The surface this binder covers is a patchwork of loops and helices, with hydrophobic side chains lying among acidic and basic ones. It belongs to an anti-sigma factor antagonist from Amycolatopsis, and the binder, a 91-residue miniprotein, meets it mainly through helices 2 and 5. Every structure and verdict here comes from computation, with no affinity measured.

Target sequence: MKLGTLDPRRLRRPPPPAAAVAIPAARGRAGPPTLTITTEWHGRTLVLVLDGDVDLHTAPAVRAALDSALARRPRRLVVDLAAVRFLNCAGLTVLLDGHRSAHTDLRLVATTRATWRPLQITRAHEHLVIHASRAAAVAAPAR

Starting binder, the first running best: MISFEELEGYSPGEIILFFGRMLEDGMSPKEAKKQAKLWLKLLKPGSPEAKRFIKIAEAHGEDPEDAKEDLEYLLRAIRNNLEYIEEKEAA

Predicted complex (target, then binder):
């Protein structure tokens, strides 16, 4: 059991302003955008912050954001899922494809059951490096 | 085509993956829509099939709250497939 080695209750500082992309709610549904993707640099590490749902509707936007981020050739790419409220298999496929096709050091931040459970049940956690906080993901040593 | 008796041979995670990956694993949109509609009806909260899923999860070591959350996730995954298919049909 790895849960006791990280402190997921640590408060996070709000990220600095960065580029953002919002994917609107599906037609016929009221409410805020289904997904917002924000990009931030932390030194030579690029962070993609996902807020909302990663599902069949939004997975293409996540793939596009990953491809764009990798094209910038960061030393490390962190995908922060802490604000993701639903992560389906299409989203997991996008993350695994990015991991397999990139030479970039890819890290995830996953802090809630909404993201932990899909990563666990697909065994994606065996292939992806997952951190309990953005700070940990940015600070971690190279593998 | 999968019956509930066949589901009892699988873990809750395997069941969730089956329904979450229907399109990705090559099921036609027509068949996936049919399966999604069927299983959303069968797995309504409190139904006999929902209770059977809860028992499967508990038999695999999940406490009752975790089992309930897995059922909720399963239903959301199935609904997401249906909504996606119907949206593509309308476009």

Does combining L17G, L23D and E62L compromise binding relative to the start?

Result: Yes, predicted binding suffers badly, and no reliable pose emerges. In the starting binder, Leu17 rests on the target's Thr122, Leu23 grazes its Leu56, and Glu62 forms a salt bridge with its Arg117. Glycine and aspartate could both unsettle helix 2, but we cannot single out a culprit.

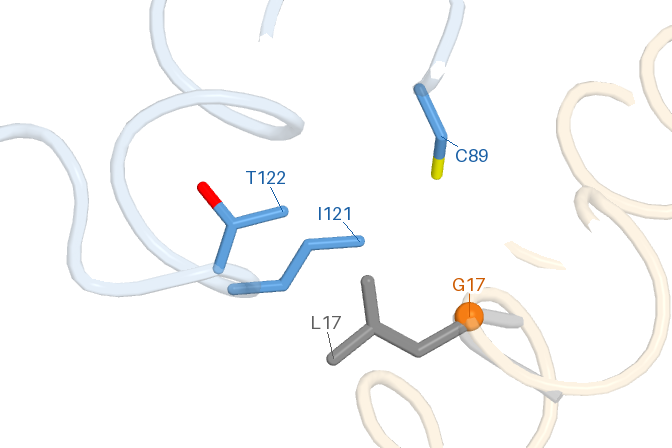
L17G overlaid on the earlier pose near Cys89, Ile121 and Thr122, with the old side chain gray, the new one orange and target residues blue. Here and below, any dashes link polar atoms that lie close in one sampled model; the description keeps to bonds found in a majority of the models.

Is the D70N candidate likely to gain or lose affinity?

Result: It is likely to lose affinity. Asp70, in binder helix 5, forms salt bridges with the target's Arg113 and Arg117. Asparagine hydrogen-bonds to Arg117 and touches the target's Ile121, but it is neutral. Although the binder's Glu69 now pairs with Arg117, this basic patch seems to prefer a charge at 70.

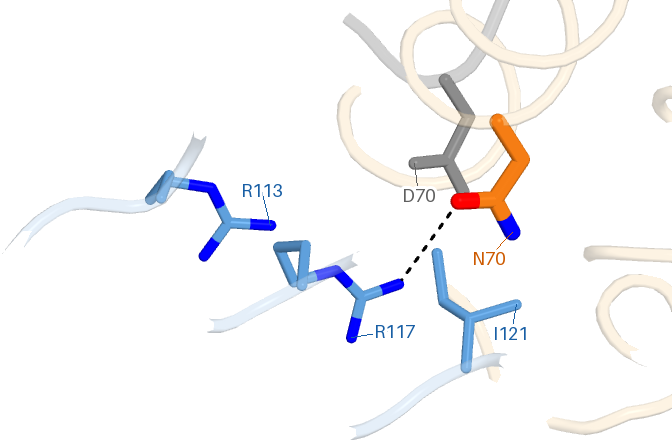
D70N with the target's Arg113, Arg117 and Ile121.

Can you tell me if Y73A compromises binding?

Result: It does, severely, in the prediction, leaving no trustworthy pose. The binder's Tyr73, in helix 5, lies against the target's Phe86 and Pro118 and hydrogen-bonds to its Leu87 backbone. Alanine has neither ring nor hydroxyl, so an anchor is probably gone.

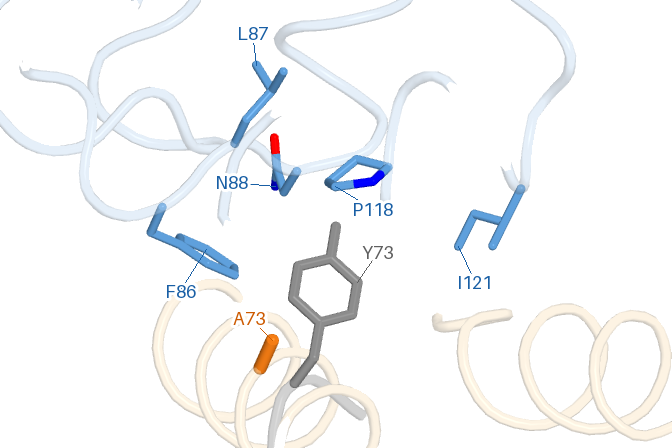
Y73A overlaid on the earlier pose, with the target's Phe86, Leu87, Asn88, Pro118 and Ile121.

Does Y84Q compromise binding relative to the running best?

Result: No, it is a predicted improvement and becomes the running best. Tyr84, late in binder helix 5, packs against the target's Leu56 and His57. Glutamine keeps that packing and adds hydrogen bonds to their backbone and to neighbouring Asp55, so its flexible amide appears to suit this loop. Elsewhere, the binder's Arg21 gains a salt bridge to the target's Asp97.

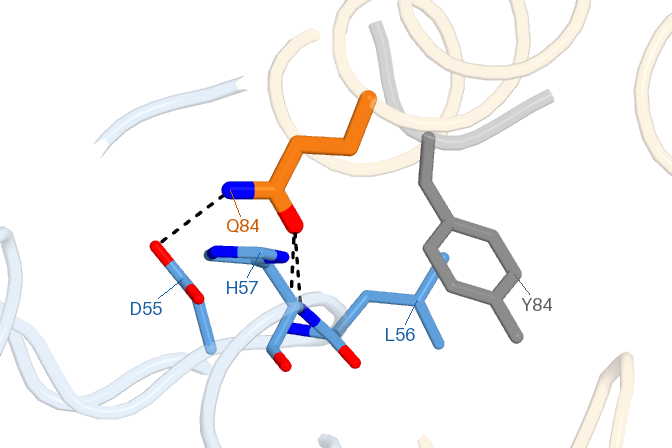
Y84Q with the target's Asp55, Leu56 and His57.

Would you expect N80D to gain or lose affinity?

Result: Expect a loss. The binder's Asn80, in helix 5, touches the target's Phe86 and hydrogen-bonds to its Asn88. Aspartate does the same but brings a negative charge close to the target's Asp55, which plausibly costs affinity in this setting.

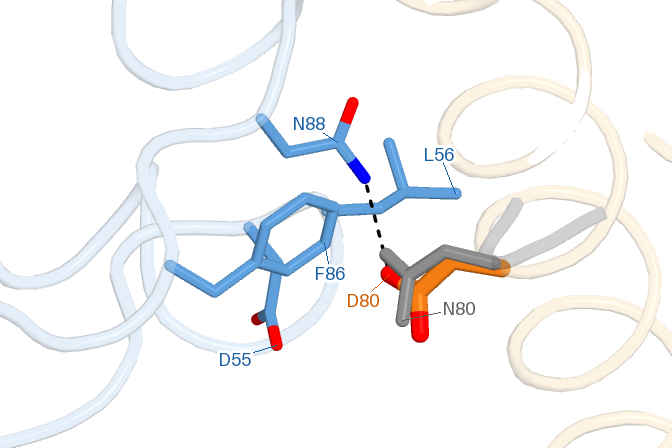
N80D with the target's Asp55, Leu56, Phe86 and Asn88.

Tell me, does L23E compromise binding?

Result: Yes, modelled binding falls sharply. Leu23, in binder helix 2, now packs against the target's Leu56, whereas glutamate finds no lasting partner. The binder's Arg21 also loses its salt bridge. A charge probably sits poorly in this hydrophobic spot.

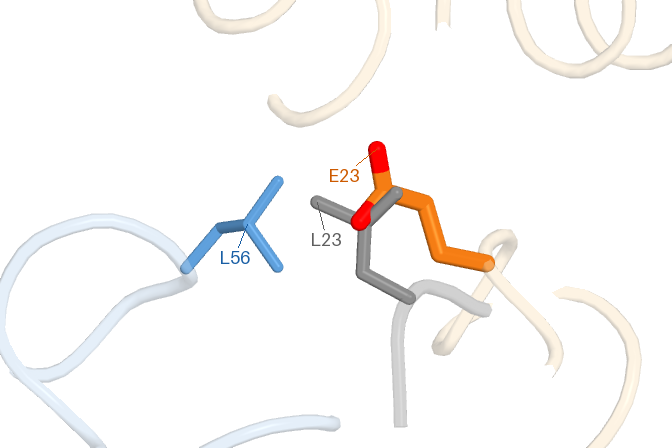
L23E with the target's Leu56.

Does I16F compromise binding relative to the running best?

Result: Yes, predicted binding is far weaker. Ile16, in binder helix 2, rests on the target's Ile121. Phenylalanine also reaches its Cys89, Leu92, Pro118 and Thr122, but the binder's Tyr73 loses a hydrogen bond to the Cys89 backbone. The larger ring may crowd the interface, so more contact need not mean a better fit.

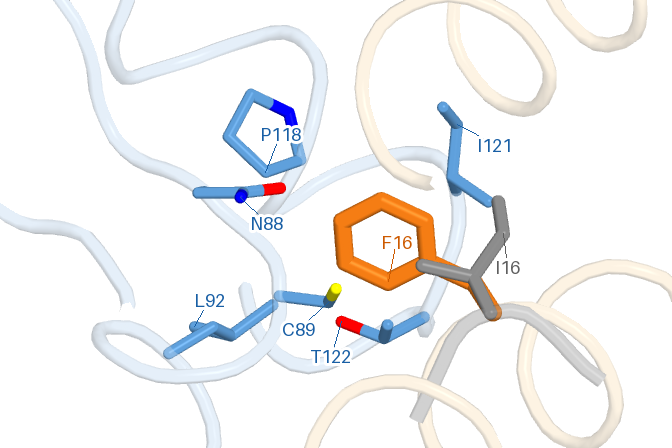
I16F with the target's Asn88, Cys89, Leu92, Pro118, Ile121 and Thr122.

Is the E62A candidate likely to gain or lose affinity?

Result: It is likely to gain, and it becomes the running best, alongside Gln84. Glu62, in a binder loop, forms a salt bridge with the target's Arg117, which alanine scarcely reaches. The binder's Ile16 picks up the target's Cys89, but the contacts do not really explain the gain.

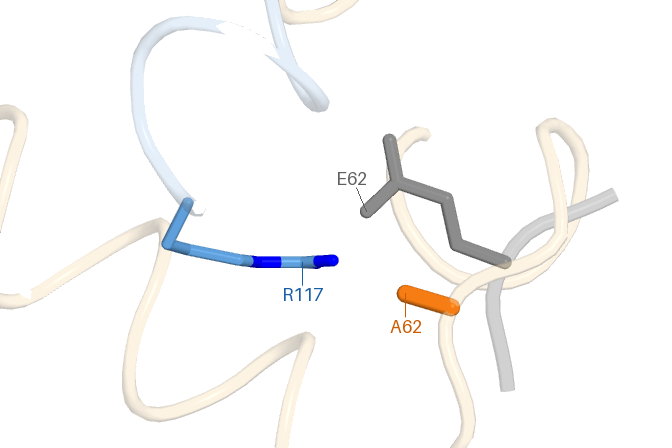
E62A with the target's Arg117.

With Ala62 in place, can you tell me if N80D compromises binding?

Result: Yes, predicted binding is compromised again. The binder's Asp80 preserves asparagine's contacts with the target's Phe86 and Asn88, and once more faces the like charge of Asp55. The distant loop mutation apparently offers no relief.

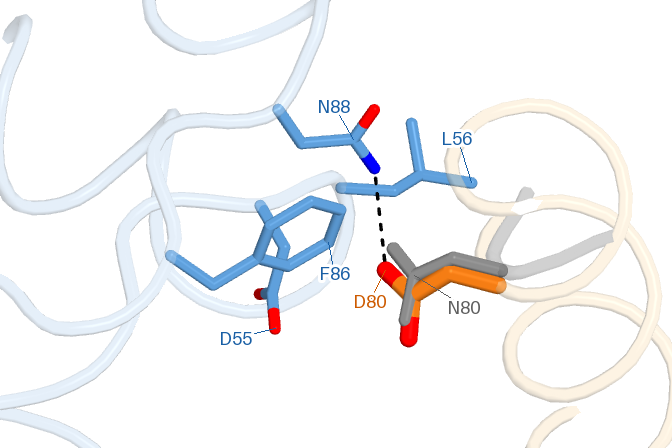
N80D with the target's Asp55, Leu56, Phe86 and Asn88.

Does the reversal Q84Y compromise binding relative to the running best?

Result: Yes, the prediction worsens. Tyrosine at binder position 84 still packs against the target's Leu56 and His57, but glutamine's hydrogen bonds to that loop vanish. This supports the idea that they help while the binder has Ala77 and Asn80.

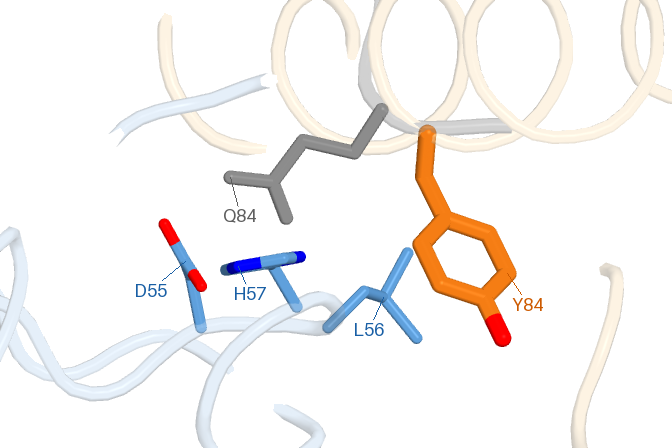
Q84Y with the target's Asp55, Leu56 and His57.

Are L17M, E87G and A91R together likely to gain or lose affinity?

Result: They are likely to lose a great deal. The binder's Leu17 touches the target's Leu92, Leu96 and Thr122; methionine keeps Thr122 but trades the leucines for Cys89. At the binder's C-terminal end, Glu87 brushes the target's Ala26 and Arg29, and Ala91 rests on its Arg27. Neither replacement holds a contact, and the blame cannot be apportioned.

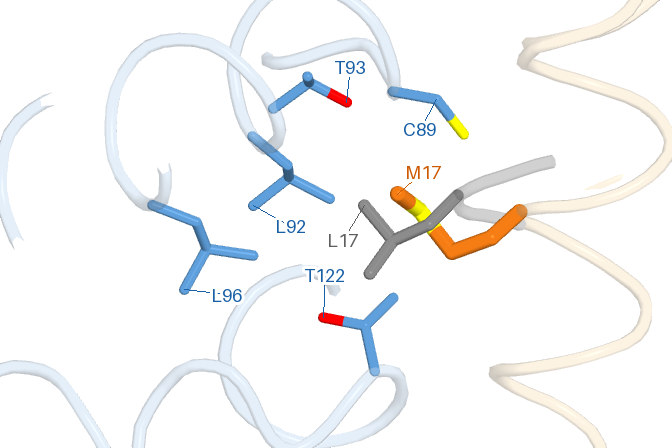
L17M with the target's Cys89, Leu92, Thr93, Leu96 and Thr122.

Tell me, does combining L17Y, E24P and I85V compromise binding?

Result: Yes, heavily, with no dependable pose predicted. The candidate enlarges the binder's Leu17, removes Glu24's salt bridge to the target's Arg63, and shortens Ile85, which leans on the target's Leu56. Proline could distort helix 2, though its effect is not isolated.

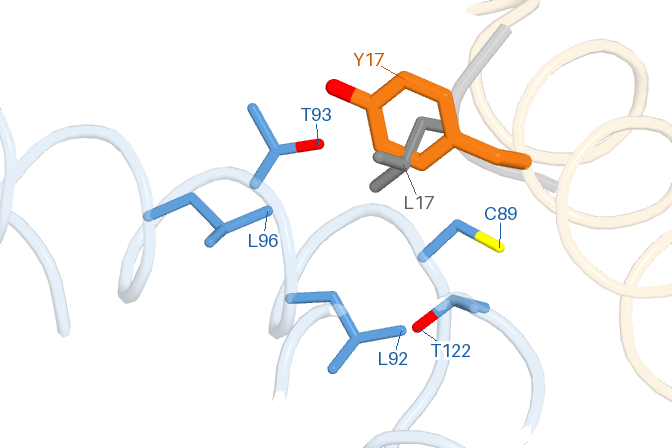
L17Y with the target's Cys89, Leu92, Thr93, Leu96 and Thr122.

Does R21Q compromise binding relative to the running best?

Result: Yes, it is computed to bind less well. Arg21, in binder helix 2, packs on the target's Thr93 and pairs with its Asp97, despite lying near its Arg100. Glutamine keeps only the Thr93 contact, suggesting that the lost attraction outweighs the relieved repulsion.

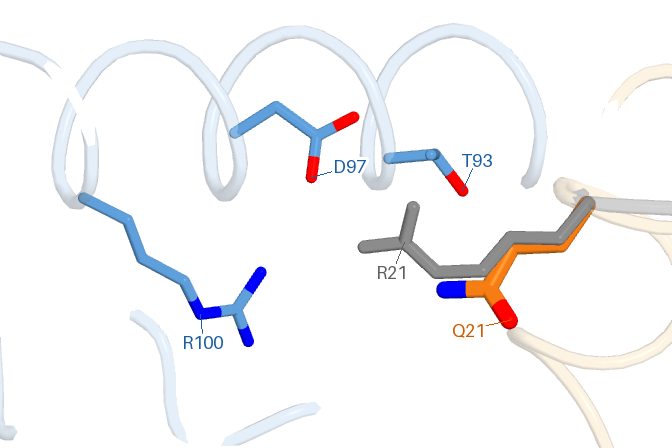
R21Q with the target's Thr93, Asp97 and Arg100.

Would you expect K88R to gain or lose affinity?

Result: Likely neither; affinity probably holds, and Lys88 stays. This lysine, near the end of binder helix 5, hardly reaches the target's Leu56. Arginine hydrogen-bonds to that residue's backbone, but such a peripheral bond may do little more than replace water.

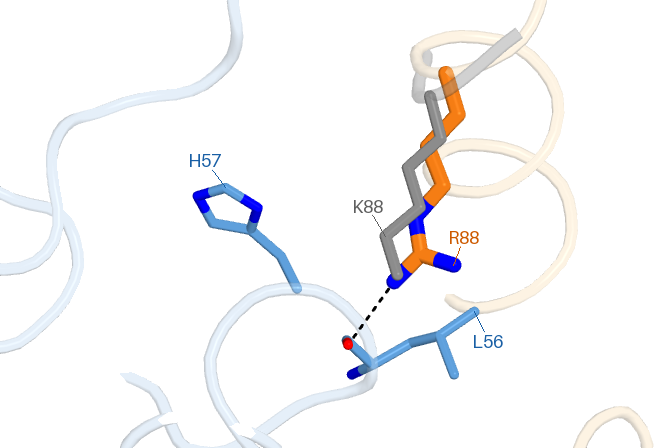
K88R with the target's Leu56 and His57.

Can you tell me if A77L, N80D and Q84Y together compromise binding?

Result: They don't; predicted binding strengthens, and all three enter the running best. In binder helix 5, Ala77 only skims the target's Phe86, Asn88 and Cys89, while leucine packs against them. The binder's Asp80 remains near the target's Asp55, but now packs on it and Leu56 and hydrogen-bonds to the Leu56 backbone. Tyr84 gives up glutamine's hydrogen bonds and touches only Leu56.

N80D and Q84Y each fare worse alone. Fuller packing at 77 might offset them or reseat the helix, but A77L is never tested alone, so the credit belongs to the combination.

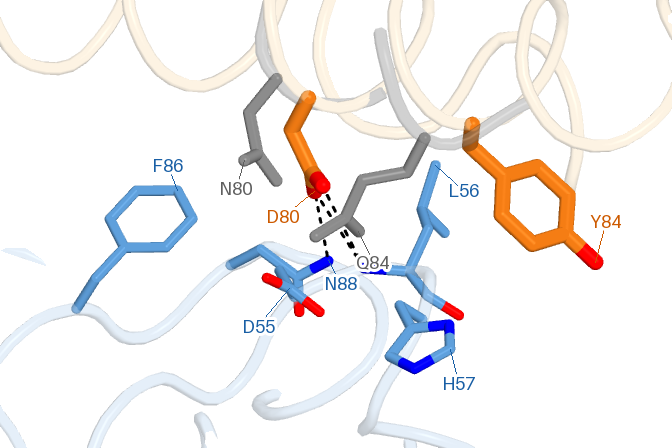
N80D and Q84Y with the target's Asp55, Leu56, His57, Phe86 and Asn88.

Does L17Q compromise binding relative to the running best?

Result: No, the prediction roughly matches it, and Leu17 stays. Leucine and glutamine at this binder position both rest on the target's Thr122. That contact apparently tolerates a polar side chain of similar size.

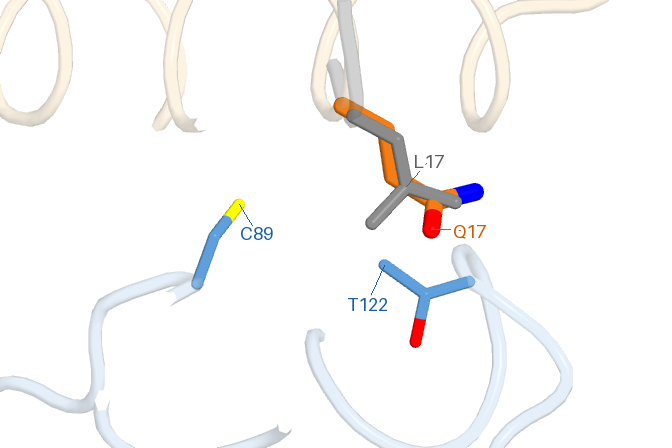
L17Q with the target's Cys89 and Thr122.

Are D66E, R76S and N81L together likely to gain or lose affinity?

Result: Probably neither, and the running best is unchanged. Along binder helix 5, Glu66 keeps aspartate's salt bridge to the target's Arg113, Ser76 still touches its Phe86, and Leu81 still touches its Leu56. Preserved contacts fit the level outcome, although opposing effects could cancel.

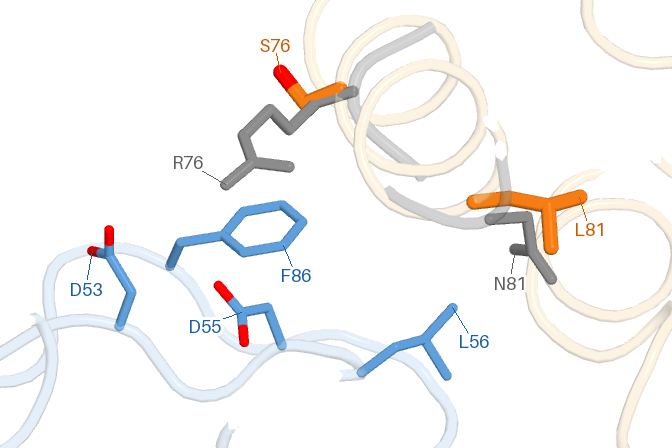
R76S and N81L with the target's Asp53, Asp55, Leu56 and Phe86.

The overall best design carries E62A, A77L and N80D, with position 84 back at its original tyrosine. It is predicted to bind far better than the start, with a confidently modelled interface.

Its sequence: MISFEELEGYSPGEIILFFGRMLEDGMSPKEAKKQAKLWLKLLKPGSPEAKRFIKIAEAHGADPEDAKEDLEYLLRLIRDNLEYIEEKEAA

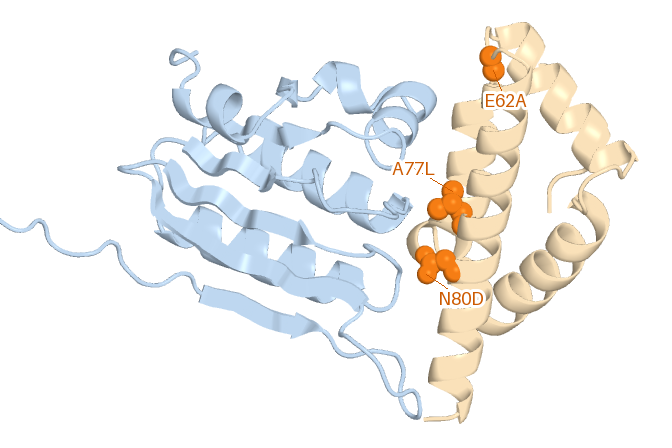
The final complex, with the target pale blue, the binder pale orange and side chains that differ from the start as orange spheres.

What, then, does this target want? The predictions favor a binder with Tyr73 against the target's Phe86, Leu87 and Pro118, and a modestly sized Ile16 against its Ile121. They favor acidic side chains facing the target's Arg113 and Arg117, supplied by binder positions 66, 69 and 70, although alanine does better than glutamate at 62. In binder helix 2, they favor arginine at 21 and leucine at 23, while 17 accepts glutamine.

Around the target's Asp55 and Leu56, the choices seem linked. With Ala77, the binder does better with the neutral amides Asn80 and Gln84, yet Leu77, Asp80 and Tyr84 together do best. The predictions argue against cutting Tyr73 to alanine, enlarging Ile16 to phenylalanine, neutralizing Asp70 or Arg21, putting an acid at 23, or introducing Asp80 on its own.